The target is the PRC-barrel domain-containing protein from Thermoplasma.

Target sequence: MSSFEAYTIENLRGKYVYTNKGIFVGQVSDVILDFDNNVVHGLFIAKTNEKLVKDGDPISIPYNYVRSIGDIIILKSFPDLMHI

Starting minibinder: SSFSLNLKRGPDGKPEKPLELKELIKYLSKKFKEIIKKGKKEGKSKEEVAKELREVIRELRKEGLISKSAQRSILRSLKFWLKKKYN

The two are predicted to dock like this:
């Protein structure tokens, strides 16, 4: 079963998000839906890891950046420029 | 509606589990597009259409197909989407 198809909004909220290198990004604060394309648009993280995102600022992760969803969420990649 | 949701229900007639994300998005997208298209054709205001859209979400919550927190998430997504549709 695909992990994406088995989850609800409730399941996704609060999940821990990690880069493909195992670096913690933050917890999912909200799920943003795309009603035009019938897909999840992205995952909103209200407080991010300051080592990855300047000042721990909130970000929206495009859903196509997600590699897998299980007990945690693992991303395909994460831009290094946010690391500064 | 032409797309009926058939879900397992507990002894009290309520769905046993919240609606899965794939089915939720599919249902909402179809209903929302139909309501906006019809509302624009009929000259309804953005506010009149928004009320109808929120009622779809309220019915899902009433039926136990989404939680209160999921309802809030969907309403936020709807708000941004409506801005795009009505400028």
């Amino acid at each position: 079963m695909s992990s994406f198809e088995a989850y609800t909004i409730e399941n996704l909220r609060g999940k821990y998000v990690y880069t493909n290198k195992g670096i913690f990004v933050g917890q999912v604060s909200d799920v943003i839906l795309d009603f035009d394309n019938n897909v999840v648009h992205g995952l909103f993280i209200a407080k991010t890891n300051e080592k990855l995102v300047k000042d721990g600022d909130p970000i929206s992760i495009p859903y196509n950046y997600v590699r897998s969803i299980g007990d945690i969420i693992i991303l395909k990649s994460f831009p290094d420029l946010m690391h500064i | 509606s032409s797309f009926s949701l058939n879900l397992k229900r507990g002894p009290d007639g309520k769905p046993e589990k919240p609606l899965e994300l794939k089915e939720l998005i599919k249902y909402l997208s179809k209903k929302f597009k139909e309501i906006i298209k019809k509302g624009k054709k009929e000259g309804k205001s953005k506010e009149e259409v928004a009320k109808e859209l929120r009622e779809v979400i309220r019915e899902l919550r009433k039926e136990g197909l989404i939680s209160k927190s999921a309802q809030r998430s969907i309403l936020r997504s709807l708000k941004f989407w409506l801005k795009k549709k009505y400028n």

Every structure and binding outcome here is computed, not measured.

## Trial 1

Problem: The starting design is the first template. What does L21P do in its helix 1?

Solution: Computed binding goes down. Binder L21 lies against target I9 and V40 and makes a backbone hydrogen bond with target Y7. Proline only contacts Y7 and T8. It lacks a backbone NH and leucine's reach, which probably explains the loss.

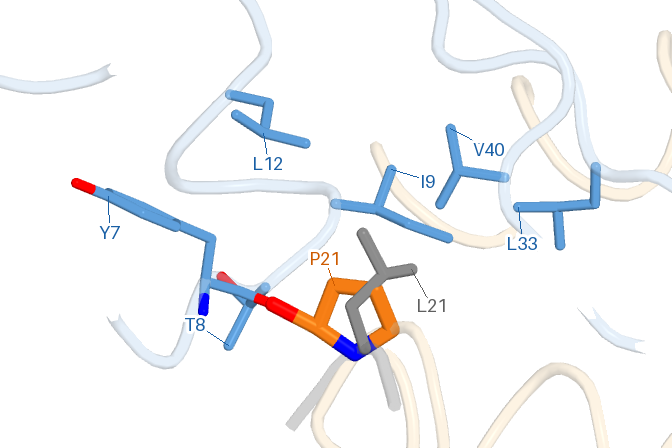
L21P near target Y7, I9 and V40, with the old side chain gray, the new one orange and target residues blue. Throughout, dashed lines are the polar contacts of just the one model drawn; only those that persist from model to model count as bonds in the text.

## Trial 2

Problem: How does K22Q, one position along, fare?

Solution: It ranks about the same. Neither side chain keeps steady contact with the target, so the charge seems to matter little.

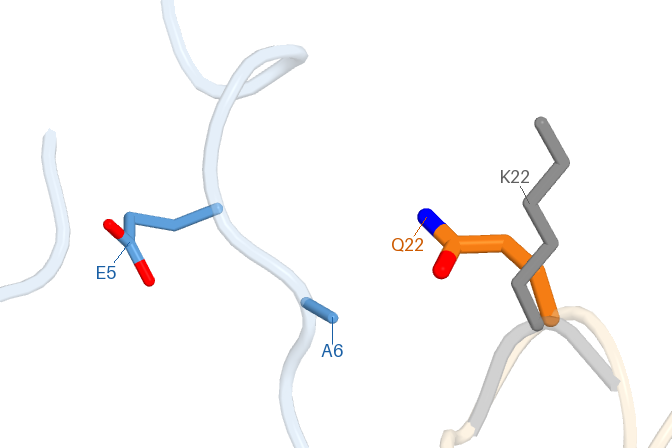
K22Q near target E5 and A6.

## Trial 3

Problem: What follows from I25E in helix 1?

Solution: The design ranks worse. Binder I25 nestles against target L33, N38, V39 and V40. Glutamate adds a hydrogen bond to the V39 backbone but loses V40. Burying a charge among mostly nonpolar neighbours likely costs more than that bond repays.

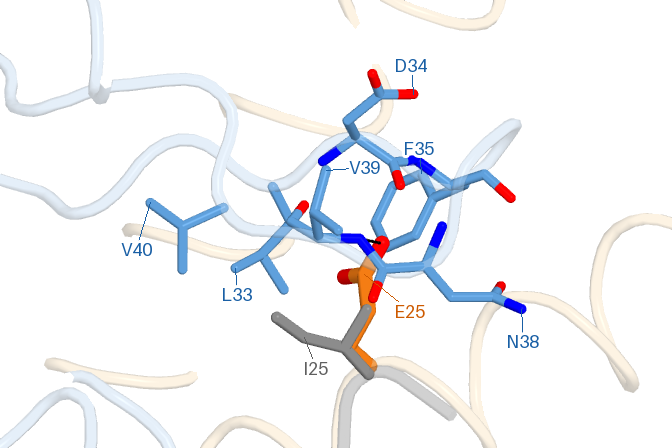
I25E with target L33, N38, V39 and V40.

## Trial 4

Problem: How does P18Y, in the loop before helix 1, compare?

Solution: Computed binding goes up, and this becomes the template. Proline only grazes target T8, whereas tyrosine rests against target E10, and binder L21 gains contact with T8. The longer side chain appears to extend the interface.

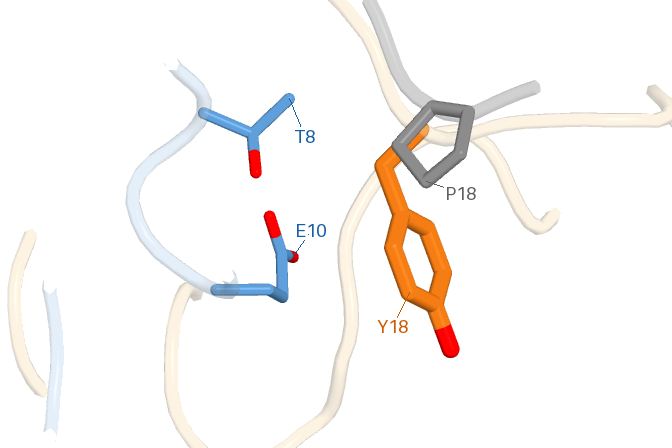
P18Y with target T8 and E10.

## Trial 5

Problem: What if that tyrosine becomes lysine, Y18K?

Solution: Computed binding holds level, and tyrosine stays. Lysine keeps the contact with target E10 and adds T8, suggesting that a ring is not essential.

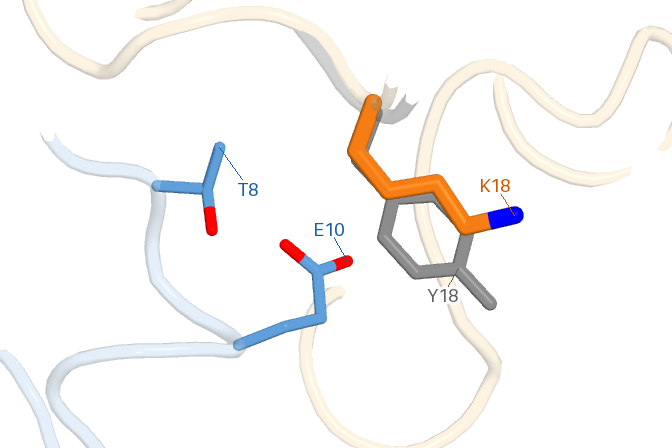
Y18K with target T8 and E10.

## Trial 6

Problem: And with a larger ring, Y18W?

Solution: The ranking is essentially unchanged. Tryptophan covers target T8 as well as E10, with no evident benefit from the extra surface.

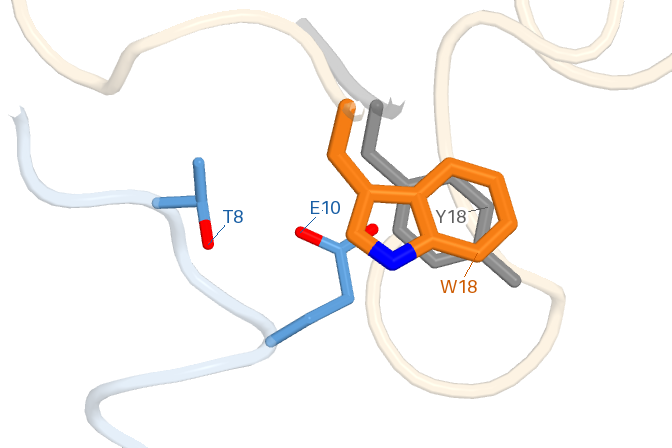
Y18W with target T8 and E10.

## Trial 7

Problem: What does K33N do in helix 1?

Solution: It ranks alongside the template. Binder K33 hydrogen-bonds to the backbone of target F35 and D36 and leans on D36. Asparagine keeps only the F35 bond, so this link to D36 seems dispensable.

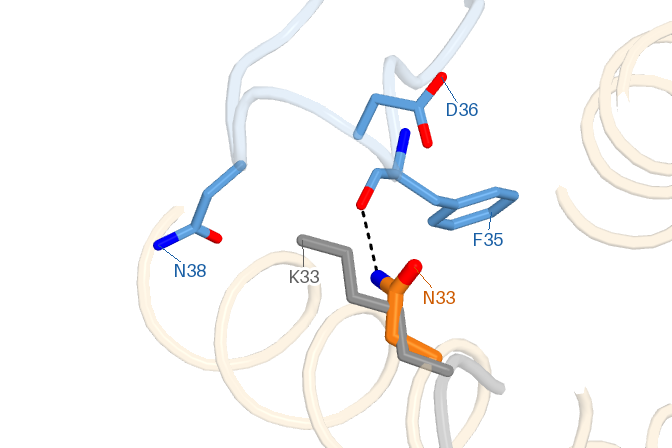
K33N with target F35, D36 and N38.

## Trial 8

Problem: Back in the loop, how does Y18E fare?

Solution: Computed binding goes down. Glutamate touches target T8 but gives up E10, plausibly through repulsion between like charges. Binder S67 also loses its backbone hydrogen bond to E10, and binder L21 fits less closely against target Y7 and T8.

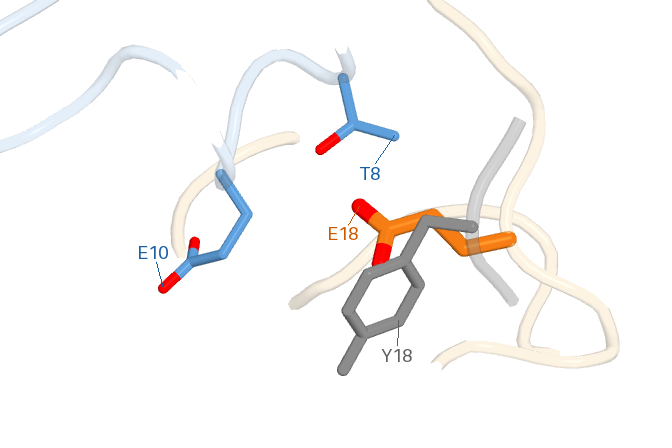
Y18E with target T8 and E10.

## Trial 9

Problem: What do I25D and S29Y do together in helix 1?

Solution: The pair ranks worse. Aspartate loses isoleucine's contacts with target L33 and V40. Tyrosine meets target D36 but forfeits serine's hydrogen bonds to target N38 and the F35 backbone. The first change echoes I25E, though either could be responsible.

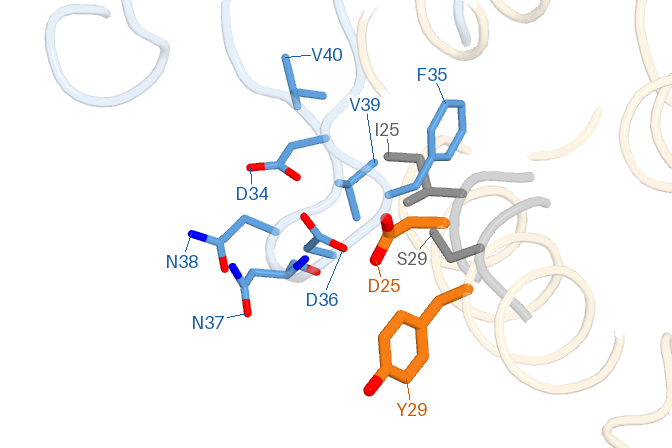
I25D and S29Y with target F35, D36, N38, V39 and V40.

## Trial 10

Problem: In helix 3, what comes of R76M?

Solution: Computed binding goes up, and the mutation joins the template. Binder R76 forms a salt bridge with target D30. Methionine still touches D30 and also reaches target I32 and F44, while binder R72 takes up a salt bridge with D30. Binder S73 gains a hydrogen bond to the target V31 backbone. The design probably benefits from covering a hydrophobic patch while keeping D30 paired.

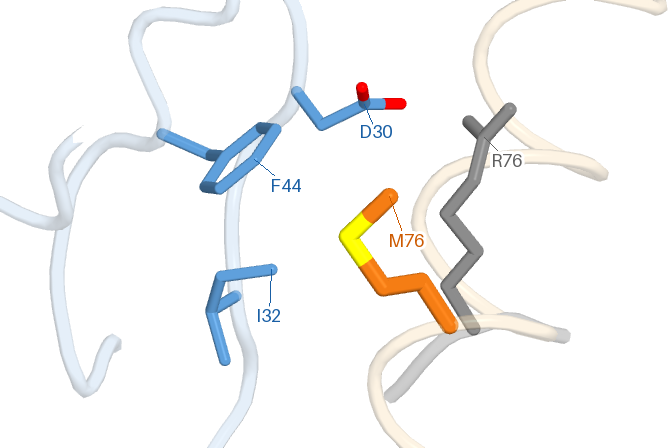
R76M with target D30, I32 and F44.

## Trial 11

Problem: How do E20I in the loop and W81F in helix 3 fare together?

Solution: The design ranks better, and both are carried forward. Isoleucine sits against target A6, as glutamate did, and may suit that nonpolar residue better. Phenylalanine retains tryptophan's contacts with target F35 and D36 but drops its hydrogen bond to D36. The contacts do not clearly explain the gain, and neither mutation can be credited alone.

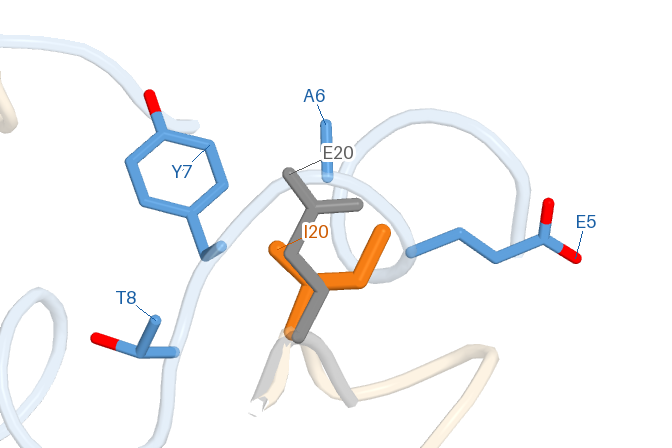
E20I with target E5, A6, Y7 and T8.

## Trial 12

Problem: What happens with E16D and Y18Q, both in the loop?

Solution: Computed binding goes down. Binder position 16 has no steady target contact either way. Glutamine merely brushes target T8 and E10, where tyrosine sat firmly, and binder S67 loses its backbone bond to E10. Position 18 is the likelier cause, though this pair cannot establish that.

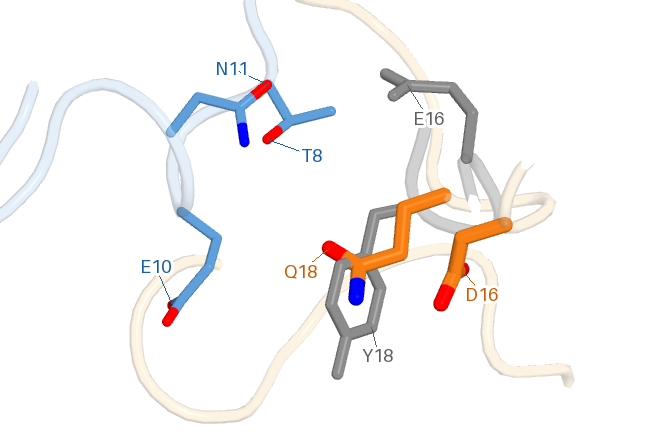
Y18Q and E16D with target T8, E10 and N11.

## Trial 13

Problem: What does the charge reversal R72D do in helix 3?

Solution: It ranks worse. Binder R72, though close to the similarly charged target R13, makes a salt bridge with target D30 and a hydrogen bond to the target S29 backbone. Aspartate keeps no steady contact, and binder S73 loses its bond to target V31. Pairing with D30 apparently matters more than relieving repulsion from R13.

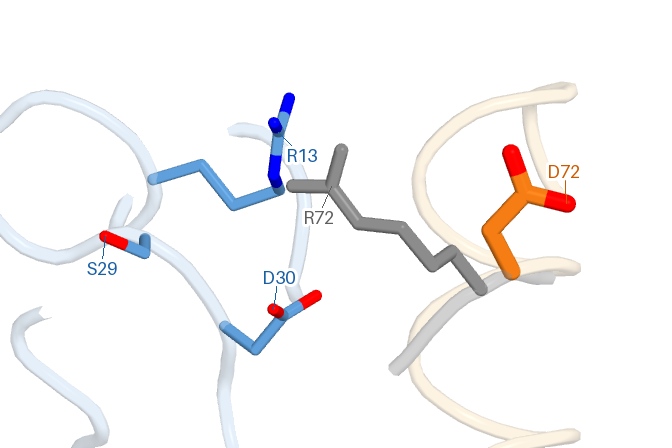
R72D with target R13, S29 and D30.

## Trial 14

Problem: What does adding a hydroxyl, F81Y, change?

Solution: Computed binding barely moves, and phenylalanine stays. Both rings lie against target F35 and D36, and the hydroxyl adds no hydrogen bond to the target.

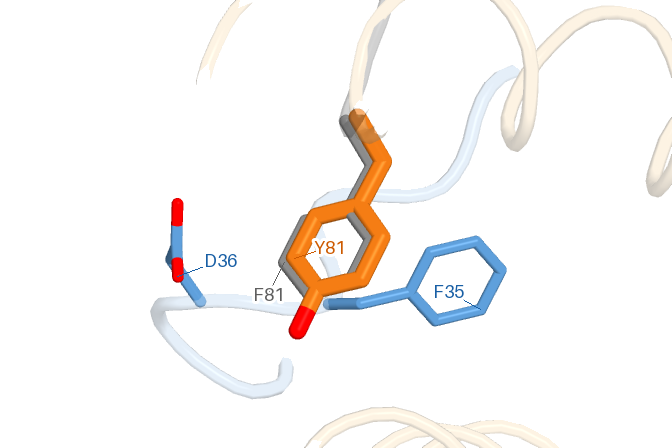
F81Y with target F35 and D36.

## Trial 15

Problem: How does A70F in helix 3 compare?

Solution: Computed binding goes down sharply. Alanine sits against target I9. Phenylalanine also reaches target L33, but the binder shifts, breaking the backbone bond from binder L21 to target Y7 and parting binder Y18 from target E10. The ring is probably too bulky for this space.

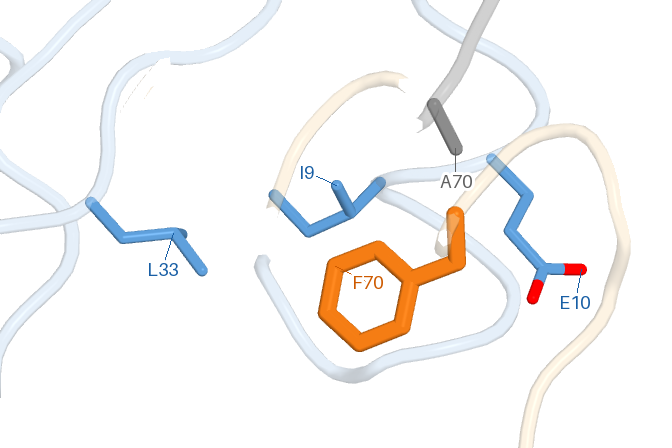
A70F with target I9, E10 and L33.

## Trial 16

Problem: What about A70M with S73L, a turn apart in helix 3?

Solution: The pair ranks far worse. Methionine meets target E10 instead of I9. Leucine still touches target I9 and V31 but cannot make serine's hydrogen bonds to target D30 and the V31 backbone. The binder shifts again, losing its backbone bond to target Y7. Crowding is plausible, though the mutations' separate effects are unknown.

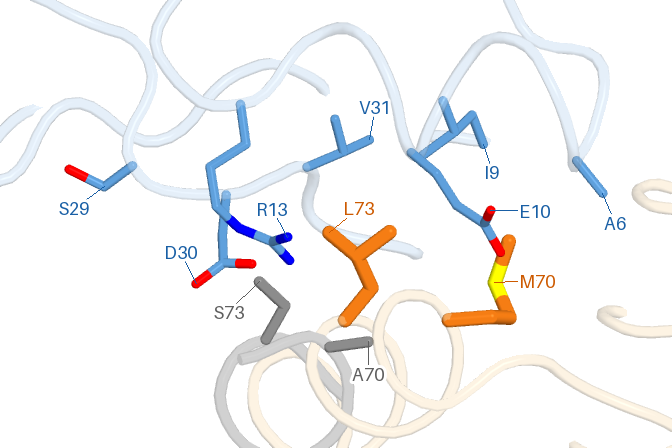
S73L and A70M with target I9, E10, D30 and V31.

## Trial 17

Problem: What results from F32Q in helix 1 with I66L in the loop before helix 3?

Solution: Computed binding goes down steeply. Glutamine still contacts target F35, and leucine, like isoleucine, only skims target E10. Binder L21 loses target V40, and binder K33 loses its bond to the target D36 backbone. These changes hardly explain so large a drop. Removing the ring beside F35 or disturbing the binder's own core could contribute.

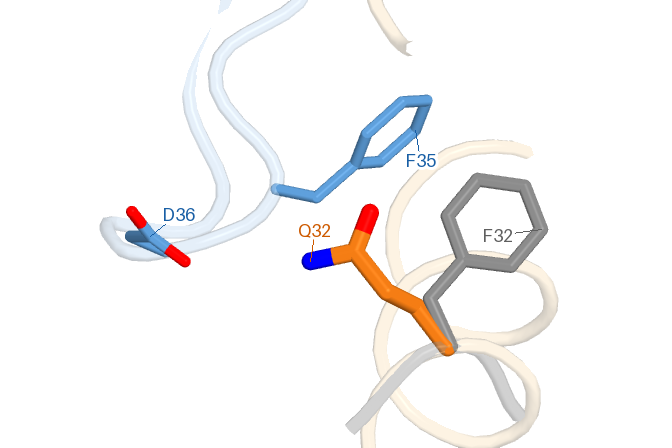
F32Q with target F35 and D36.

## The final design

The best design is the template from trial 11, carrying P18Y, E20I, R76M and W81F. It ranks far better than the start, and its interface is predicted with confidence.

Final sequence: SSFSLNLKRGPDGKPEKYLILKELIKYLSKKFKEIIKKGKKEGKSKEEVAKELREVIRELRKEGLISKSAQRSILMSLKFFLKKKYN

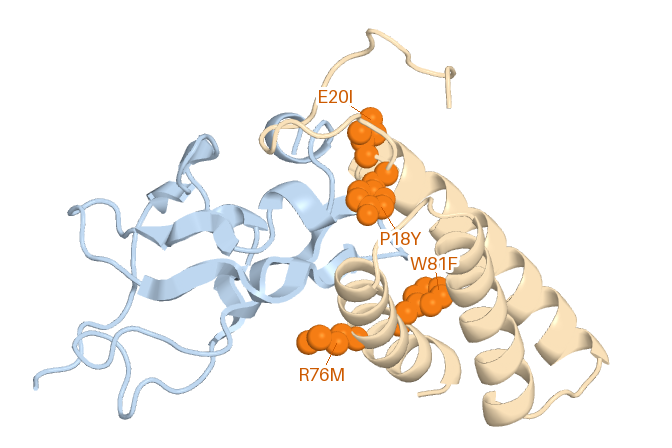
The final complex, with the target pale blue, the binder pale orange and side chains that differ from the start as orange spheres.

## What this target wants

The predictions favor nonpolar cover for target I9, L33 and V40, supplied by binder L21 and I25, with L21 also bonding to the target Y7 backbone. Target F35 is surrounded by binder L28, F32 and an aromatic residue at 81, where phenylalanine and tyrosine serve equally. Methionine at binder position 76 suits target I32 and F44.

Around these patches, the modelled interface pairs binder R72 with target D30, and binder K84 and K85, which were never varied, with target D36. Binder position 18 does well with a long side chain that reaches target E10: tyrosine, tryptophan or lysine. Small residues appear to fit best at binder positions 70, 29 and 73, the last two as hydrogen-bonding serines, although those serines were changed only in paired mutations.

The predictions argue against proline at binder position 21, acidic residues at 18, 25 and 72, and bulk at 70, where added contact comes with a displaced binder.